# Substitutions at a nanobody interface with a DUF3168 protein

The surface that this nanobody covers consists of strands and adjoining loops of a DUF3168 domain-containing protein from Proteiniclasticum, and it mixes hydrophobic side chains with charges of both signs. Every structure and effect described here comes from computation, and no binding measurement is involved.

Target sequence, possibly one domain of the protein: MTIDKFHEWISAALPGTWDIGSLKTGEQRLALYPGRSFINPKGIGQETSYRGHAIRILVHWNKNVLEGQIKAQETYNYIRSATGAIDSKRIIKVDMRDQEAIFMGADDSGVFEFVIDCEIIMER

Starting nanobody: QVQLVESGGGLVQPRGSLRLSCAASGFKRKILYLSWYRQAPGKEREMVSTIQLYRGKTNYSDSVKGRFTISRDNAKNTVYLHMNSLKPEDTAVYYCNAETITTDPWGQGTQVTVSS

Folding the sequences together gives this model.
């Protein structure tokens, strides 16, 4: 699964202004980045039929921290509960690195930001 | 430009203590996590401890829980690993790692040797 296929999948369910690999100017944007794997390799193994895909989501919202928190938690909960398939490959499980979206405070423009790290285990 | 500089490694007796430091500089994006990893000869690099830099939430591997403490000094952009009750199996090169939204650079490592 490539990051553009993840984008296609998540943007269909969570409409909004999504960026891939960077963050464009403006408020109320969601950005997708490649993540780093945080899952114990013994559970997946190189010889298994499954592969982990680490994704990092930046929730770059607005100057109201509560509205940002609500959007970040909505996004977090959708990903954590995800089932079915992405790019015609079955989702085996979804692991969230943290128990909630990570609050990062405001950027230089006063826009509140949150980060979600997840790993999606899928069929090869 | 981005630098992670580890210090504080050395030779220590079993049940001794040691404090490692990792100073971060040159970062243009906020750091999400600062972590300590270690790698013993012939073994895979493994996570030791992680701290979420903004909120201070910590995680530890089972092998070090109760003996090691990760802490931060945000004014100095520095993270520490306080290692107590050291064992020979803690002997390794200890690496600092930073994760931003886009990059996850590593330090050069500092050797910790626990020998009787």
């Amino acid at each position: 699964m490539t990051i553009d296929k993840f984008h296609e999948w998540i943007s269909a369910a969570l409409p909004g202004t999504w960026d891939i690999g960077s963050l464009k100017t403006g408020e109320q944007r969601l950005a997708l980045y490649p993540g780093r794997s945080f899952i114990n390799p013994k559970g997946i193994g190189q010889e298994t039929s499954y592969r982990g895909h680490a994704i990092r989501i930046l929730v770059h919202w607005n100057k109201n921290v509560l509205e940002g928190q609500i959007k970040a938690q909505e996004t977090y909960n959708y990903i954590r509960s995800a089932t079915g398939a992405i790019d015609s490959k079955r989702i085996i499980k979804v692991d969230m690195r943290d128990q909630e979206a990570i609050f990062m405070g405001a950027d230089d423009s006063g826009v509140f930001e949150f980060v979600i790290d997840c790993e999606i285990i899928m069929e090869r | 430009q981005v630098q992670l500089v580890e210090s504080g490694g050395g030779l220590v007796q079993p049940r001794g203590s040691l404090r490692l430091s990792c100073a971060a500089s040159g970062f243009k994006r906020k750091i999400l996590y600062l972590s300590w990893y270690r790698q013993a000869p012939g073994k895979e690099r493994e996570m030791v401890s992680t701290i979420q830099l903004y909120r201070g939430k910590t995680n530890y591997s089972d092998s070090v829980k109760g003996r090691f403490t990760i802490s931060r000094d945000n004014a100095k952009n520095t993270v520490y690993l306080h290692m107590n009750s050291l064992k020979p199996e803690d002997t390794a090169v200890y690496y600092c790692n930073a994760e931003t939204i886009t990059t996850d650079p590593w330090g050069q490592g500092t050797q910790v040797t626990v020998s009787s």

Numbering is sequential along each chain and follows no antibody scheme. On the target, I102, F103, M104 and V115 form a hydrophobic patch, with Y33 and L58 nearby. The target's R36, R56 and R97 supply positive charge, and its D98, E113 and D117 negative charge. Each trial modifies the running best, initially the starting nanobody, and is compared with it. All substitutions are in the binder.

## Trial 1: Y33H and N97W

The binder's Y33, in CDR1, rests against target R97 and I102 and hydrogen-bonds to target D98 and D117. Its N97, in CDR3, hydrogen-bonds to target R36. The pair is predicted to impair binding. Histidine makes only a hydrogen bond to target R97, and tryptophan finds no stable partner. Losing the bonds to the aspartates or to the arginine could explain the result.

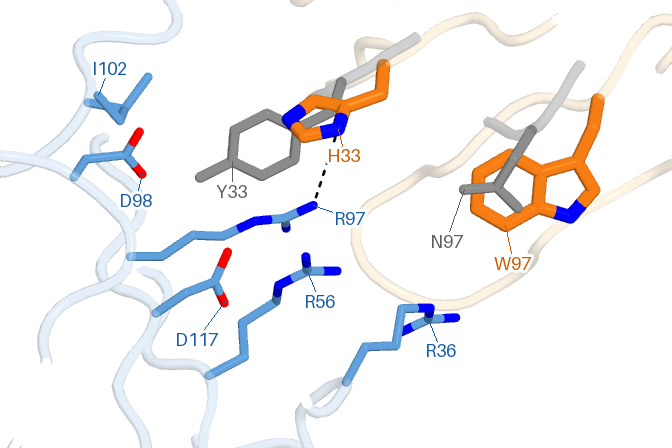
Y33H and N97W among target R36, R97, D98 and D117, with old side chains gray, new ones orange and target residues blue. Only one of the repeated predictions is pictured each time, with dashes for its possible hydrogen bonds; the text follows the consensus of the predictions, so the two can differ.

## Trial 2: K30P and Y33R

The binder's K30, in CDR1, lies against target M104 and hydrogen-bonds to the backbone of M104 and A106, while its Y33 reaches both target aspartates. These substitutions are expected to hurt. Proline keeps the M104 contact but cannot donate hydrogen bonds, a plausible cost. Arginine forms salt bridges with target D98 and D117, although it sits near the like charges of target R56 and R97.

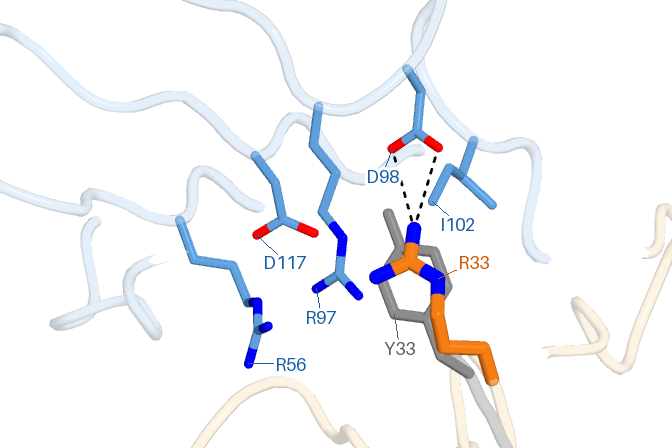
Y33R with target R56, R97, D98 and D117.

## Trial 3: I31W and N97W

I31, in the binder's CDR1, only grazes target M104, and its N97 bonds to target R36. Predicted binding is impaired. Neither tryptophan makes more than a glancing contact, and binder K30 loses its hold on target M104. The added bulk seems to disturb existing interactions without replacing them.

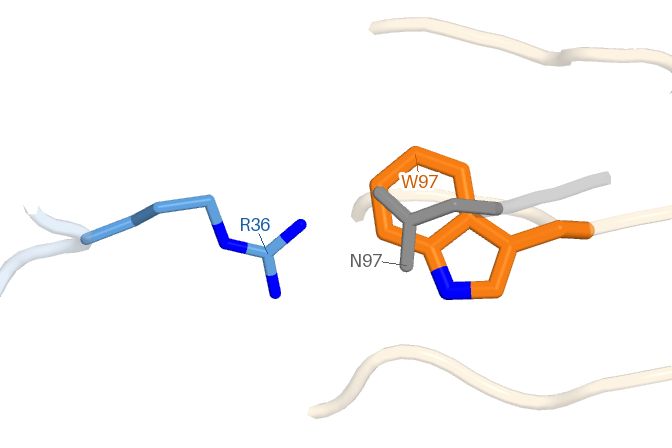
N97W beside target R36.

## Trial 4: Y54E and D104E

The binder's Y54, in CDR2, covers target F103, M104 and G105, and its D104, in CDR3, forms a salt bridge with target R36. Binding is predicted to stay about the same, and the starting design is retained. E54 touches target I102 instead, while E104 preserves the salt bridge. The aromatic ring may be dispensable, or its loss may be offset by a new salt bridge between binder R29 and target E113.

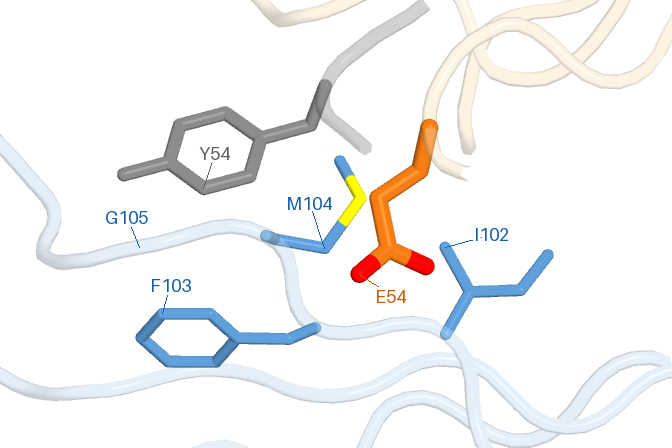
Y54E with target I102, F103, M104 and G105.

## Trial 5: K30R and Y33P

The binder's K30 bonds to the target backbone, and its Y33 to target D98 and D117. This combination is expected to hurt severely. The nanobody can no longer be placed reliably, so no new contacts can be described. Proline cannot reach the aspartates and may distort CDR1, though the arginine could share the blame.

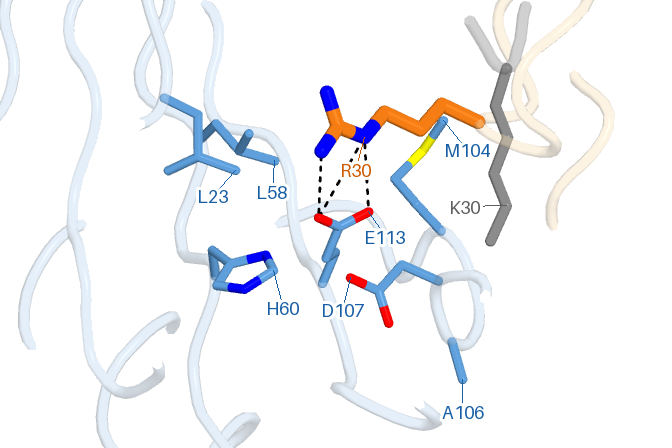
K30R near target M104, A106 and E113.

## Trial 6: N97Y and I101L

Alongside the bond from binder N97 to target R36, CDR3 sets I101 against target Y33, R56, L58 and V115. The substitutions are predicted to impair binding. Tyrosine still hydrogen-bonds to R36, but leucine retains only target Y33 and L58. Isoleucine branches closer to the backbone than leucine, and that shape may fit this site better.

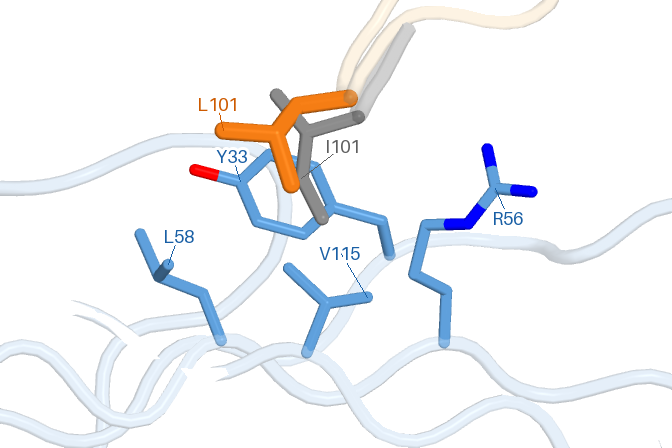
I101L with target Y33, R56, L58 and V115.

## Trial 7: L32I and Y33R

In CDR1, the binder's L32 contacts target R56, M104 and V115, and its Y33 bonds to target D98 and D117. This pair is predicted to improve binding and becomes the running best. Isoleucine keeps the leucine's partners and adds target I102. Arginine forms salt bridges with both aspartates despite the neighboring target arginines, and binder K30 gains a salt bridge with target E113. Fuller hydrophobic packing and charge pairing may both contribute. Y33R also appeared in trial 2, which suggests that its partner substitution matters.

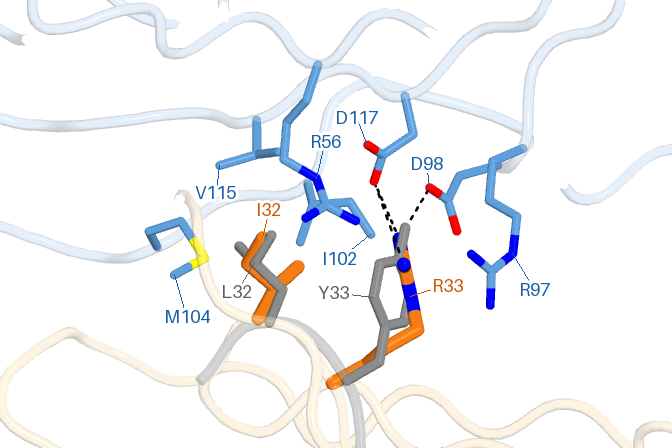
Y33R and L32I with target D98, I102, M104, V115 and D117.

## Trial 8: K30R and N97W

The binder's K30 now engages target M104, A106 and E113, while its N97 still bonds to target R36. Replacing both is expected to hurt. R30 keeps the E113 salt bridge and touches target L58, but gives up the backbone bonds. W97 leans on target R36 without hydrogen bonding, and binder Y37 loses its own bond to that arginine. Either site could account for the decline.

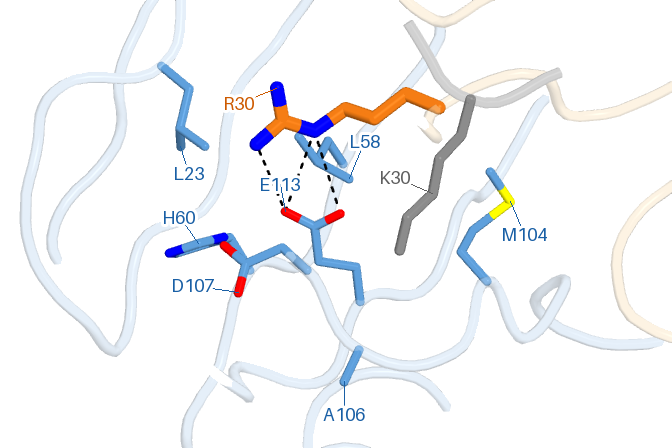
K30R with target L58, M104, A106 and E113.

## Trial 9: R33H and N97L

The binder's R33 pairs with target D98 and D117, and its N97 with target R36. No appreciable change in binding is predicted, so the running best stands. Histidine touches target R97 and hydrogen-bonds to D98, while leucine lies against R36. Relief from nearby positive charge may compensate for the lost salt bridges. The hydrogen bond at binder position 97 also appears dispensable, so size may better explain the tryptophan results.

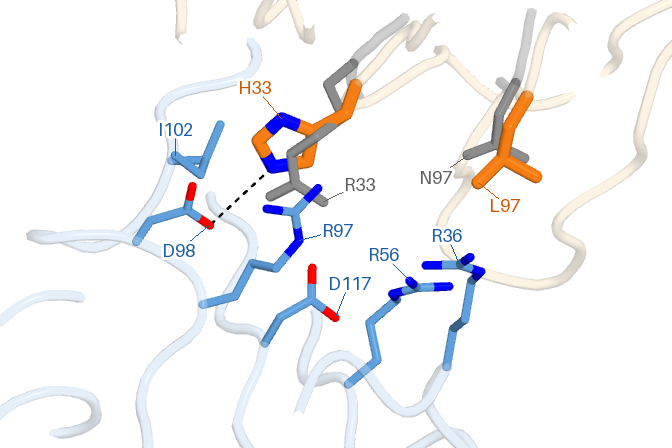
R33H and N97L with target R36, R97 and D98.

## Trial 10: R33L and I101R

The binder's R33 holds the target aspartates, and its I101 occupies the site formed by target Y33, R56, L58 and V115. The prediction is a large impairment of binding, with no dependable arrangement of the complex. Leucine offers the aspartates no polar partner, and arginine brings positive charge to a mostly hydrophobic site beside target R56. Both are plausible mismatches.

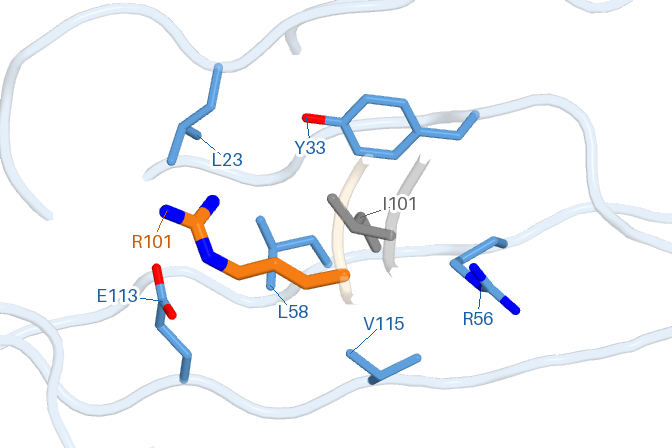
I101R with target Y33, R56, L58 and V115.

## Trial 11: I32G and D104N

The binder's I32 fits against target R56, I102, M104 and V115. Its D104 touches target R36 and, in this running best, forms a salt bridge with R56. The substitutions are expected to hurt greatly. Glycine scarcely reaches M104, asparagine keeps only the R36 contact, and binder K30 disengages from target M104 and E113. Removing the isoleucine probably leaves a gap and loosens CDR1, although the lost salt bridge may add to the cost.

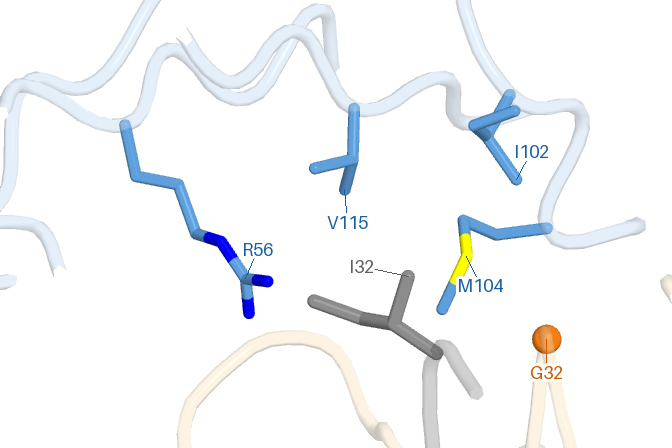
I32G with target R56, I102, M104 and V115.

## Trial 12: R29F and R33Y

R29, in the binder's CDR1, has no lasting target contact, whereas its R33 pairs with target D98 and D117. Predicted binding is essentially unchanged, and neither substitution is kept. Phenylalanine also finds no partner. The restored tyrosine hydrogen-bonds to both aspartates and contacts target R97, D98 and I102. It appears to serve as well as arginine, which points tentatively to L32I as the source of the gain in trial 7.

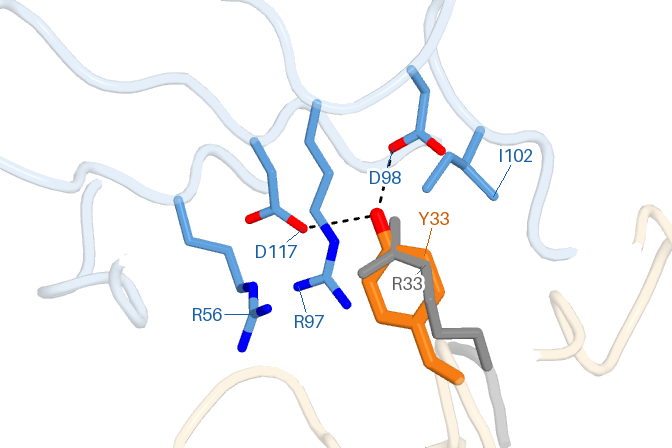
R33Y with target R97, D98, I102 and D117.

## Trial 13: Y54R and I101F

The binder's Y54 spans target F103 to G105, and its I101 meets target Y33, R56, L58 and V115. Together, the replacements are predicted to impair binding. Arginine retains F103 and M104 but loses G105, while phenylalanine trades R56 for M104. Since position 54 appeared to tolerate glutamate, a poorly fitting ring at 101 is the likelier cause.

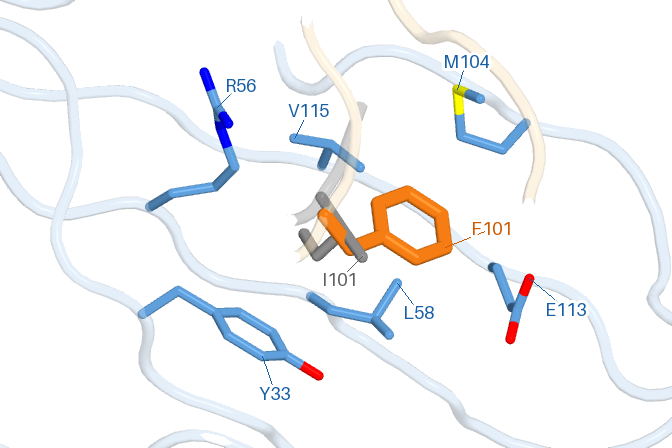
I101F with target Y33, R56, L58, M104 and V115.

## Trial 14: I32L and I101Y

The binder's I32 and I101 both touch target R56 and V115, with I32 also reaching I102 and M104. A large loss of binding is expected. Both new residues lose R56. Tyrosine also leaves target Y33 and hydrogen-bonds to target E113, while binder K30 loses its salt bridge there. The reversal at 32 and the larger, more polar residue at 101 may compound each other.

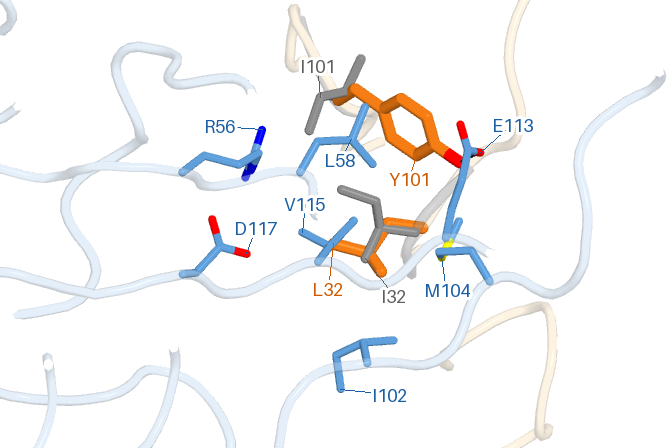
I101Y and I32L with target R56, L58, E113 and V115.

## Trial 15: I31M and T100I

The binder's I31 brushes target M104, and its T100, in CDR3, hydrogen-bonds through its backbone to target R56. The pair is expected neither to help nor to hurt, and is not carried forward. Methionine remains peripheral and isoleucine preserves the backbone bond, probably because that bond needs no particular side chain.

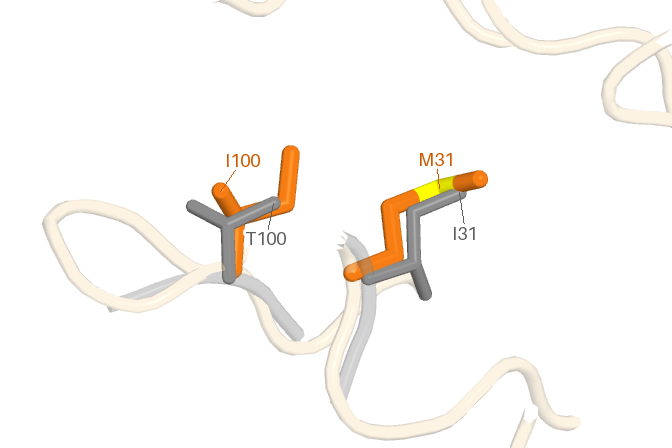
T100I and I31M, with no target residue close enough to be drawn.

## Trial 16: L34M and Y54Q

L34, in the binder's CDR1, makes no steady contact with the target, while its Y54 covers target F103, M104 and G105. Binding is predicted to remain similar, leaving the running best in place. Methionine stays out of contact, and glutamine retains F103 and M104. Binder K57 gains a hydrogen bond to target Q99 as binder K30 loses its salt bridge, changes that may balance.

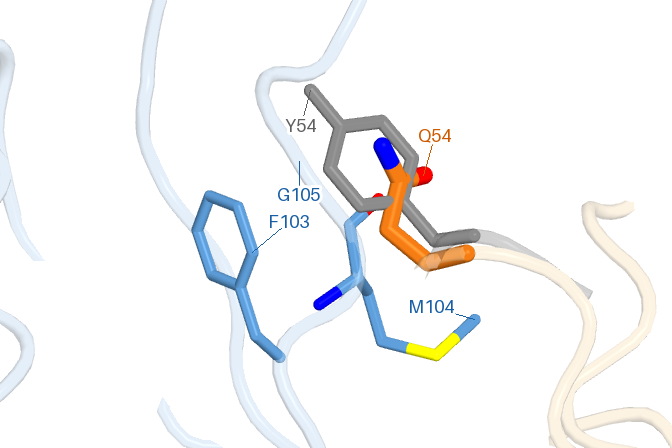
Y54Q with target F103, M104 and G105.

## Trial 17: L34M and T100D

The binder's L34 lies away from the interface, and its T100 meets target R56 through the backbone. These substitutions are expected to help, and both enter the running best. M34 makes no stable contact, and D100 keeps the backbone bond. Binder I101 adds a backbone bond to R56, while binder D104 loses its salt bridge there and binder Y37 its bond to target R36. The contacts do not clearly explain the gain. Aspartate may adjust the loop or complement the target's arginines from a distance.

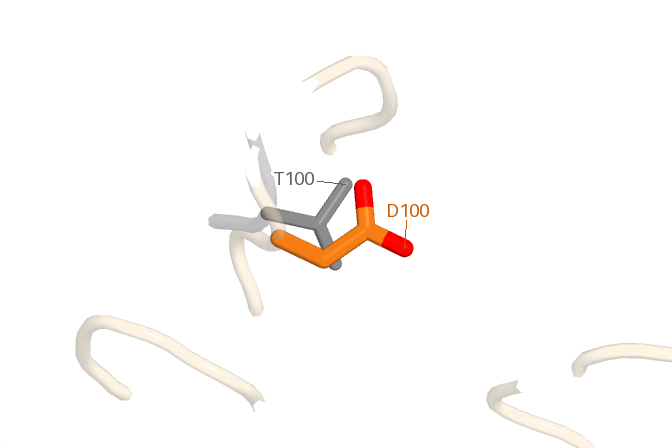
T100D, with no target residue near enough to be shown.

## Trial 18: R55V and D104Y

The binder's R55, in CDR2, rests on target F103, and its D104 now forms a salt bridge with target R36. The pair is predicted to improve binding and is adopted. Valine maintains the F103 contact without a charge. Tyrosine lies against target R36 and R56 and hydrogen-bonds to R56. Aromatic rings pack well with arginine, which may outweigh the lost salt bridge, but the two contributions cannot be separated.

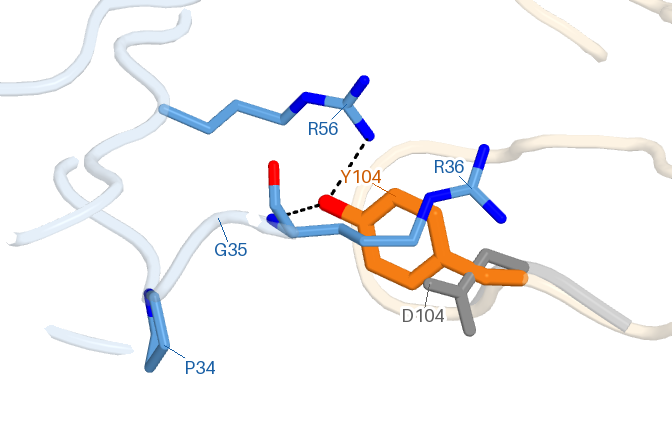
D104Y with target P34, G35, R36 and R56.

## The resulting design

The best design overall carries L32I, Y33R, L34M, R55V, T100D and D104Y. It is predicted to bind far better than the starting nanobody, and its interface is modelled with confidence.

Final sequence: QVQLVESGGGLVQPRGSLRLSCAASGFKRKIIRMSWYRQAPGKEREMVSTIQLYVGKTNYSDSVKGRFTISRDNAKNTVYLHMNSLKPEDTAVYYCNAEDITTYPWGQGTQVTVSS

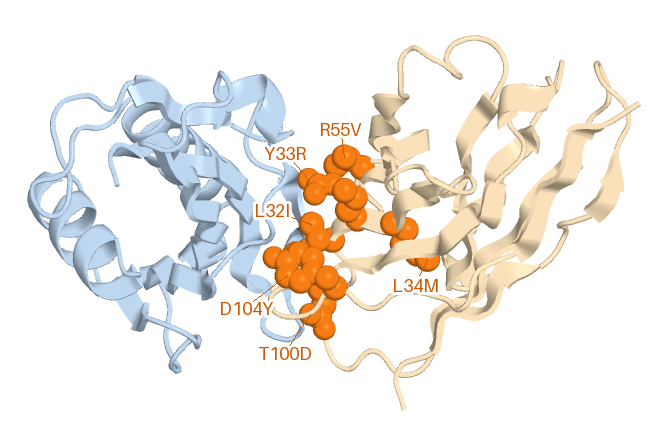
The whole final complex, with the target pale blue, the binder pale orange and side chains that differ from the start as orange spheres.

## What the target wants from a binder

Because the substitutions come in pairs, preferences at single positions remain inferences. The predictions favor isoleucine at binder position 32, against target I102, M104 and V115, and at position 101, beside target Y33 and R56. They favor lysine at binder position 30, bonding to the target backbone and E113. At binder position 33, they favor a hydrogen-bond donor facing target D98 and D117: arginine or tyrosine, and possibly histidine.

Around the target's arginines, the favored design keeps binder E99, which forms salt bridges with R36, R56 and R97 and was never varied. It adds aspartate at binder position 100 and tyrosine at 104, and retains a modestly sized residue at 97. Valine at binder position 55 suffices for target F103, while position 54 appears permissive.

The predictions argue against proline at binder positions 30 and 33, arginine at 30, leucine at 33, glycine at 32 and aromatic rings at 97, and against replacing I101 with leucine, arginine or an aromatic residue.